# Mutational analysis of a minibinder against an HNH nuclease domain-containing protein

The target is an HNH nuclease domain-containing protein from Bacteroidota.

Target sequence: MRRVLKNEDSEIIKTNLGYIEGNSNNNLKISKILYKEQKGFCAYTEEYLGRADARDIEHFDPTLKGTKDDSYSNWFLVKHQWNKEKSTKWEDFQPVLHPTNDNFDDRIVYDDGDYHVSDLDDQEAINLVKLLKLDDIILADERKKYIKRKAKELSIYGESAEVFFKVLIDDDIKQISYLRAIDQEFDIDIRSLLPDLE

Starting binder sequence: MRELFREFFRELFKIFRRFFRRIFRQVRFLFQFLDSLRRPEEYDPKQLRRLFEFRGGRLGRGGLRIIRDFFEDLRDAFREYRRKLQ

Predicted starting complex, target first:
Amino acid sequence: MRRVLKNEDSEIIKTNLGYIEGNSNNNLKISKILYKEQKGFCAYTEEYLGRADARDIEHFDPTLKGTKDDSYSNWFLVKHQWNKEKSTKWEDFQPVLHPTNDNFDDRIVYDDGDYHVSDLDDQEAINLVKLLKLDDIILADERKKYIKRKAKELSIYGESAEVFFKVLIDDDIKQISYLRAIDQEFDIDIRSLLPDLE
Amino acid sequence: MRELFREFFRELFKIFRRFFRRIFRQVRFLFQFLDSLRRPEEYDPKQLRRLFEFRGGRLGRGGLRIIRDFFEDLRDAFREYRRKLQ
Repeated sequence: MRRVLKNEDSEIIKTNLGYIEGNSNNNLKISKILYKEQKGFCAYTEEYLGRADARDIEHFDPTLKGTKDDSYSNWFLVKHQWNKEKSTKWEDFQPVLHPTNDNFDDRIVYDDGDYHVSDLDDQEAINLVKLLKLDDIILADERKKYIKRKAKELSIYGESAEVFFKVLIDDDIKQISYLRAIDQEFDIDIRSLLPDLE
Repeated sequence: MRELFREFFRELFKIFRRFFRRIFRQVRFLFQFLDSLRRPEEYDPKQLRRLFEFRGGRLGRGGLRIIRDFFEDLRDAFREYRRKLQ
């Protein structure tokens, strides 16, 4: 997970779209815009959201869902449904670090497939890690295995990491996963290589 | 031959550098955890309990993963080196 950027010029803001519970057509519009803005990747795990994946809008603060305080900054597309587990724990883990926080990447750090807090006195970051289970050892192992495979493929390919990942993107974007891990392990800016969606 | 040997020792150096970096981070977490025992007044009792459980779990799980990854990385490096010699 890394800082999620929200765009002041988002189509959601320009067209004044609001989340309306039970209105699937309206919510589908929001979902499509978020998918485009996130370039097809999950906001939390940075896995590619394929056609078979559920694309329901994740409300980061689940207590805002259905209220007038719910807004664009609270909406994300994610690969897994976190709402049920979050709802029962949300109040126990307050205050929580927001995904859009300017210092997010300095407060929750990536190292060798794992995520951890930079400072153990950072209560908001600790609470987010526990709430979203960002330190899950199974997912950390999957990220490390992915990076090891790509490092071996890159070694055989014999070009720069930037050229290599651009070729992978052009061939099949589903090969790309764990964007922050790629950037930090291979010292590239993979988002600059991702195509603009429609 | 000489290039294979050089490549192998570069990989070993990366593995050991990564291991010590992670060990130093783990030691820093331990010191921060011990320091938090001296400043409990900044937190309510419920938050202190969650904080201690988180830090204790992170030290245990983090430590085991660091050791496992180190030995797995060493094994993979030796296996790859031996494969290339054949």

All structures and outcomes reported here are computed predictions that have not been checked by measurement.

(1) Should the binder carry R18L and F29H in helix 1, with F54L and D73E in helix 2, its predicted affinity for the target falls. The variant gives up a positive charge and two phenylalanines, and lengthens an acidic side chain. Neither it nor the starting design can be placed reliably on the target, so contacts cannot explain the decline. The starting design remains the incumbent.

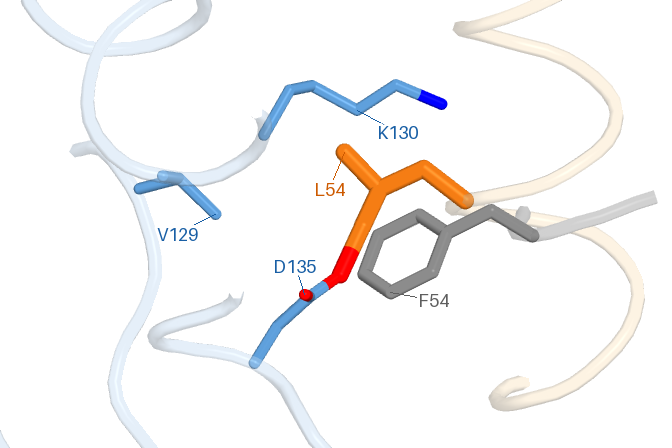
F54L is shown near target V129, K130 and D135, with the old binder overlaid on the new pose, the old side chain gray, the new one orange and target residues blue. Each close-up shows one of several predicted models, with close polar atoms joined by dashes; the description keeps to bonds found in a majority of the models.

(2) The variant combining R18F and R22V in helix 1 with F54M and R65H in helix 2 is modelled as a compromised binder. Three arginines give way to largely uncharged residues, and an aromatic ring becomes a flexible thioether. The binding mode stays uncertain, and no single mutation can be blamed.

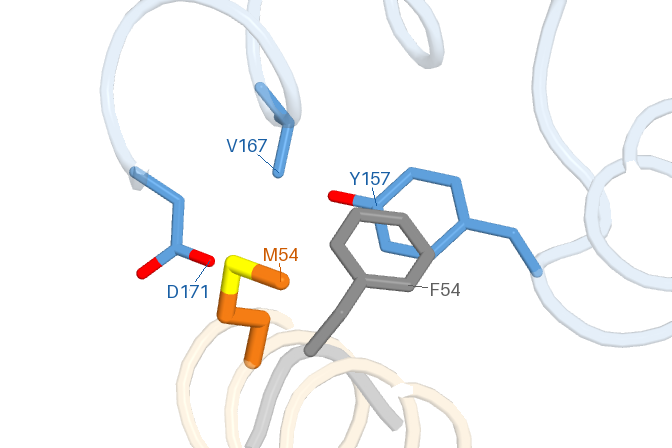
F54M is shown with target Y157, V167 and D171, the old binder overlaid on the new pose.

(3) All told, the variant with R25N in helix 1 and R61L, R65Y and D73F in helix 2 is predicted to bind more weakly. Each mutation neutralizes a charged position, and those in helix 2 add hydrophobic surface. There is no dependable arrangement of the complex from which to infer a cause.

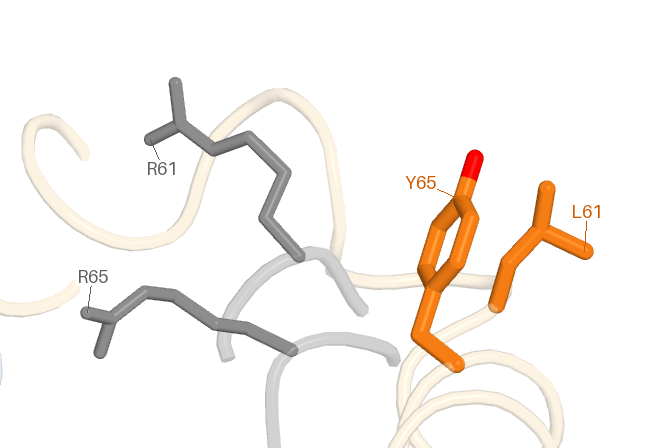
R65Y and R61L are shown with the old binder overlaid on the new pose and no target residue near enough to draw.

(4) Modelling F33E, in helix 1, suggests poorer binding to the target. Replacing a hydrophobic ring with a carboxylate might disturb the binder's own packing, but this is conjecture, since neither residue has reliable target contacts.

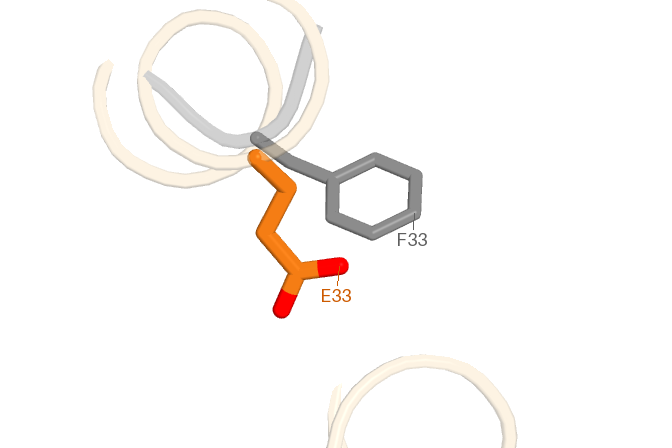
F33E is shown with the old binder superimposed on the new pose and no target residue within drawing range.

(5) The predicted effect of R65A on affinity is detrimental. Alanine removes a long cationic side chain from helix 2, which could reduce attraction to an acidic part of the target. The docking is too uncertain, before and after, to identify a lost partner.

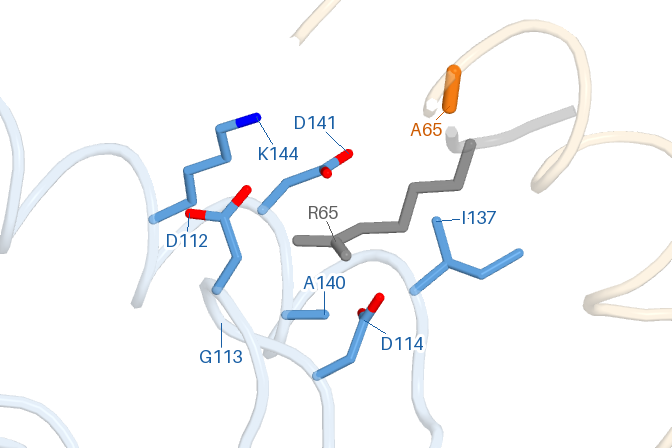
R65A is shown with target residues including D114, I137 and D141.

(6) Within the binder's second helix, the D69E mutation decreases computed affinity for the target. The negative charge is preserved and extended by one methylene group. Neither version adopts a well-defined pose, leaving the loss unexplained.

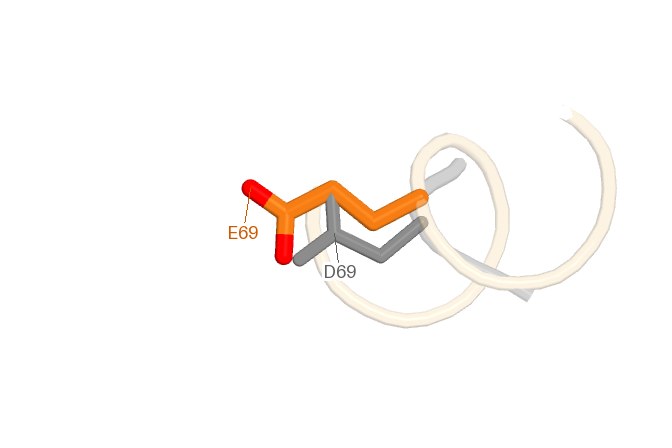
D69E is shown with the old binder overlaid on the new pose and no target residue close enough to include.

(7) Should the binder carry R55W, its affinity for the target is expected to hold steady. Exchanging a charge for a large aromatic ring at this helix 2 position leaves the binding mode unresolved, and the mutation is not retained.

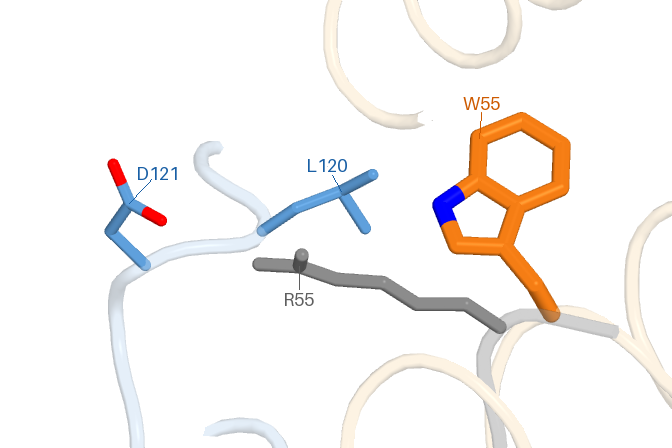
R55W is shown with target L120 and D121.

(8) Variant F54L is predicted to behave as a binder roughly equivalent to the incumbent. L54, in helix 2, rests against target D135, whereas F54 has no reliable placement in the starting design. The contact brings no evident benefit, and F54 stays. The result suggests that the decline in variant 1 involves its other mutations, alone or together with F54L.

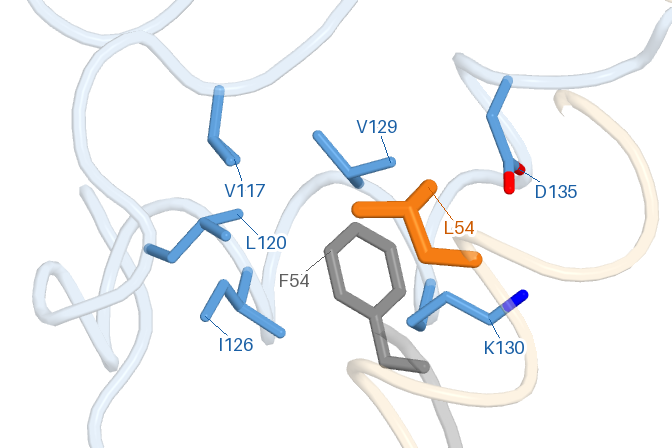
F54L is shown with target V117, L120, I126, V129, K130 and D135.

(9) All told, the D73E variant binds the target more weakly in the prediction. This lengthening of a helix 2 acid is thus unfavorable by itself and may contribute to the result of variant 1. With both poses uncertain, no contact accounts for it.

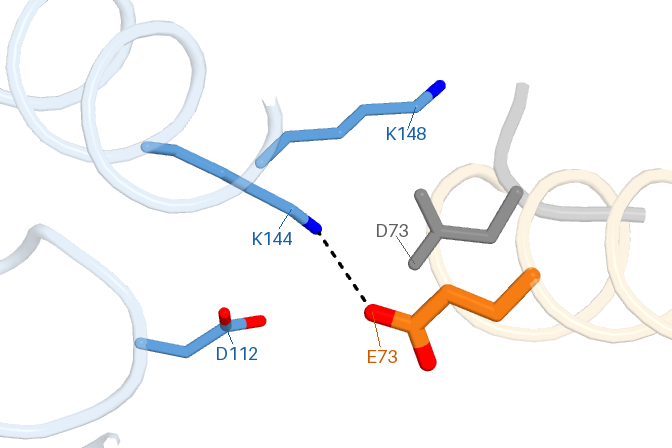
D73E is shown with target D112, K144 and K148.

(10) Modelling R21M, in helix 1, suggests better binding to the target. The binder now takes up a defined pose, although M21 itself makes no persistent contact with the target. The benefit is presumably indirect, perhaps through reduced repulsion in an arginine-rich stretch of the helix. The R21M variant becomes the incumbent.

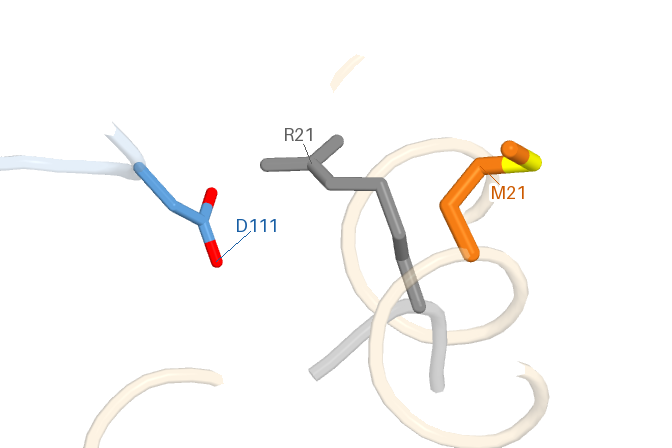
R21M is shown with target D111.

(11) The predicted effect of R18N on affinity is strongly detrimental. In the incumbent, R18 of helix 1 lies against target D112 and forms salt bridges with D112 and E185. Asparagine is shorter and neutral, and the variant no longer docks reliably. This incumbent appears to depend on those salt bridges to hold its position, and it keeps R18.

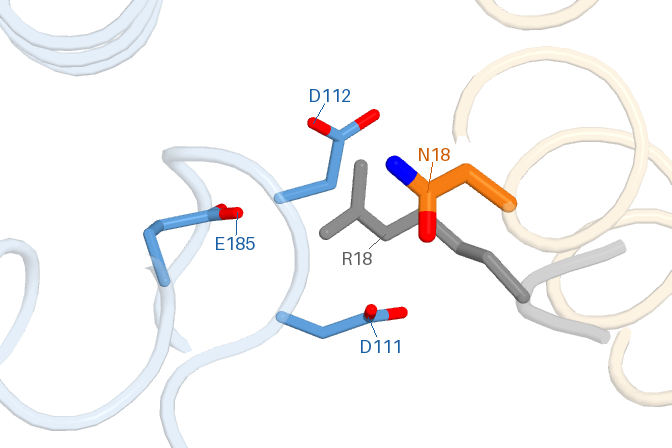
R18N is shown with target D111, D112 and E185.

(12) Within the binder, the F54Y mutation greatly increases predicted affinity for the target. F54 of helix 2 sits against a mostly hydrophobic patch formed by target V117, L120, I126, V129 and K130. Tyrosine preserves that packing and adds a hydrogen bond to the backbone of V117. Its hydroxyl probably anchors the ring in a way that neither phenylalanine nor leucine allows. The gain comes despite like charges drawing together elsewhere: binder R18 approaches target K144, and binder D69 approaches target D141. F54Y is carried forward.

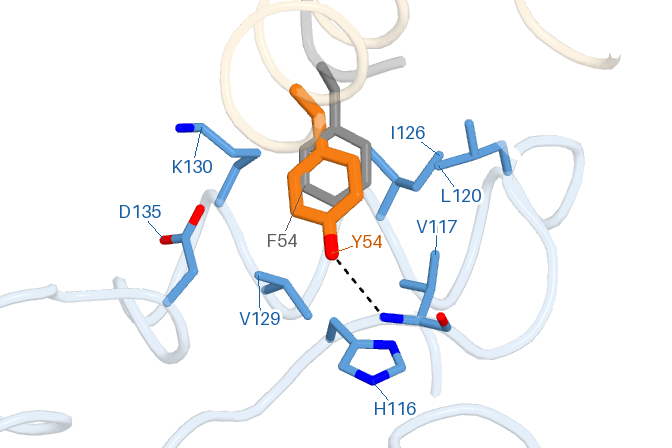
F54Y is shown with target residues including V117, L120, I126, V129 and K130.

(13) Should the binder now carry R18N, its predicted affinity for the target rises. N18 trades the arginine's salt bridges with target D112 and E185 for a hydrogen bond to D112, and removes the positive charge beside target K144. Elsewhere, binder F29 and R58 gain packing against target H116 and L120, respectively, while binder D69 loses its salt bridge to K144 and binder E41 nears the similarly charged target D121. The background differs from that of variant 11 only by F54Y. With Y54 anchoring the interface, the arginine's salt bridges may be dispensable and its repulsion worth removing. R18N joins the incumbent.

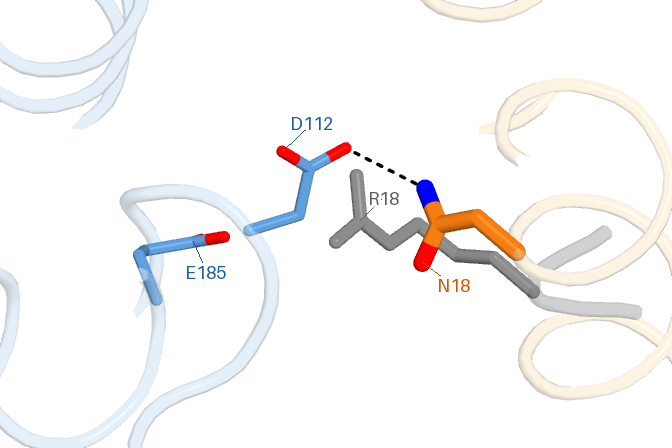
R18N is shown with target D112 and E185.

(14) The variant combining R25W in helix 1 with R55A, G57F and R61V in helix 2 is modelled as an improved binder. Position 25 gives up a salt bridge to target D111 and a hydrogen bond to H116, and the tryptophan spreads across target V109, H116 and S118. F57 packs against target D135 and I137, where glycine makes no lasting contact. A55 only grazes target L120, losing the arginine's hydrogen bond to that residue's backbone and its salt bridge to D121. V61 brushes target I137, whereas R61 has no stable partner. Meanwhile, binder R22 leaves target D111 for a salt bridge with D114 and a hydrogen bond to the D112 backbone, and binder N18 exchanges its hydrogen bond to D112 for packing. The added aromatic surface plausibly outweighs the lost polar contacts, but the individual contributions are not separated. All four mutations are retained.

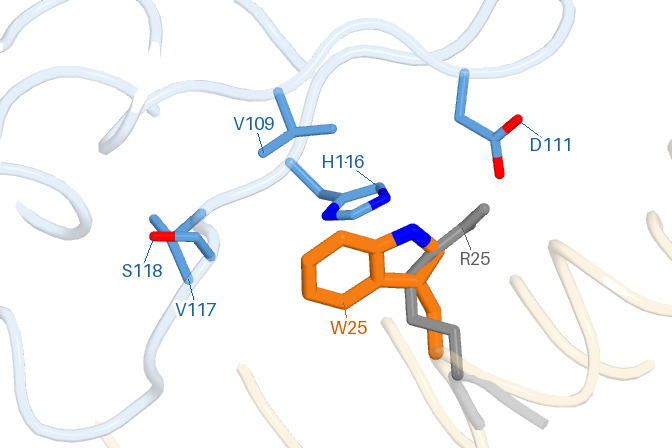
R25W is shown with target V109, D111, H116, V117 and S118.

(15) All told, the N18E variant is predicted to bind the target far more weakly. Where neutral N18 rests against target D112, glutamate places one negative charge beside another. The pose shifts, and binder R22 loses its packing and backbone hydrogen bond with D112 as well as its salt bridge to target D114. New contacts from binder Q47, Y54 and V61 to target Q123, V129 and I137, respectively, do not compensate. Repulsion probably pushes this part of helix 1 off the acidic patch, and the incumbent is unchanged.

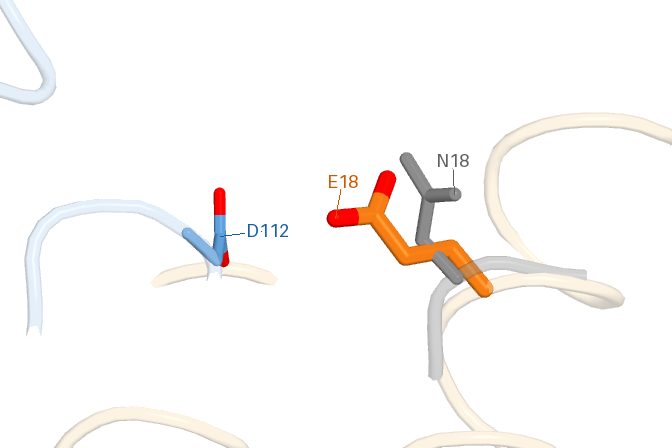
N18E is shown with target D112, the old binder overlaid on the new pose.

The best design overall is variant 14, which carries R18N, R21M, R25W, F54Y, R55A, G57F and R61V. Its interface is modelled with confidence, and its predicted binding is far better than that of the starting design.

Final binder sequence: MRELFREFFRELFKIFRNFFMRIFWQVRFLFQFLDSLRRPEEYDPKQLRRLFEYAGFRLGVGGLRIIRDFFEDLRDAFREYRRKLQ

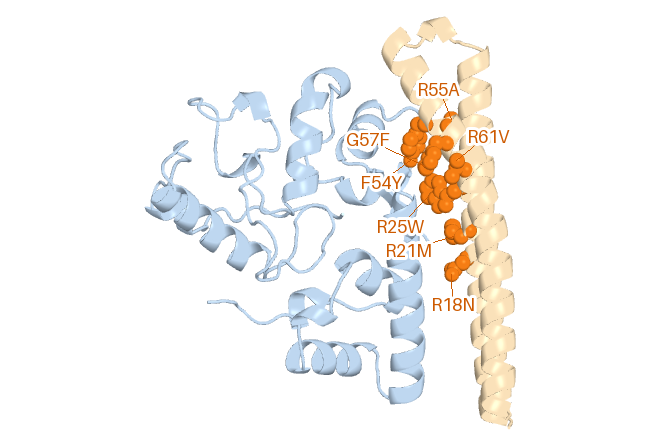
The final complex is shown with the target in pale blue, the binder in pale orange and side chains that differ from the start as orange spheres.

Against this target, the predictions favor an aromatic center bordered by complementary charges. The clearest preference is for tyrosine at binder position 54, which packs against target V117, L120, I126 and K130 and hydrogen-bonds to the V117 backbone. Binder W25 and F29 extend the packing around target H116, and F57 covers D135 and I137, although none of these is tested alone. Methionine is preferred to arginine at position 21, apparently for indirect reasons.

Around that center, the modelled interface pairs binder arginines 22, 58, 65 and 68 with the acidic surface of target D112, D114 and D141, and binder aspartates 73 and 76 with the basic patch of target K144 and K148. Polar binder residues Q32, Y43 and R50 add hydrogen bonds to target D119, D121 and N127, respectively. At position 18, neutral asparagine is favored over arginine once Y54 is present. The predictions argue against removing R18 without that anchor, against R65A, F33E, D69E and D73E at least in the starting background, and strongly against glutamate at position 18, beside target D112.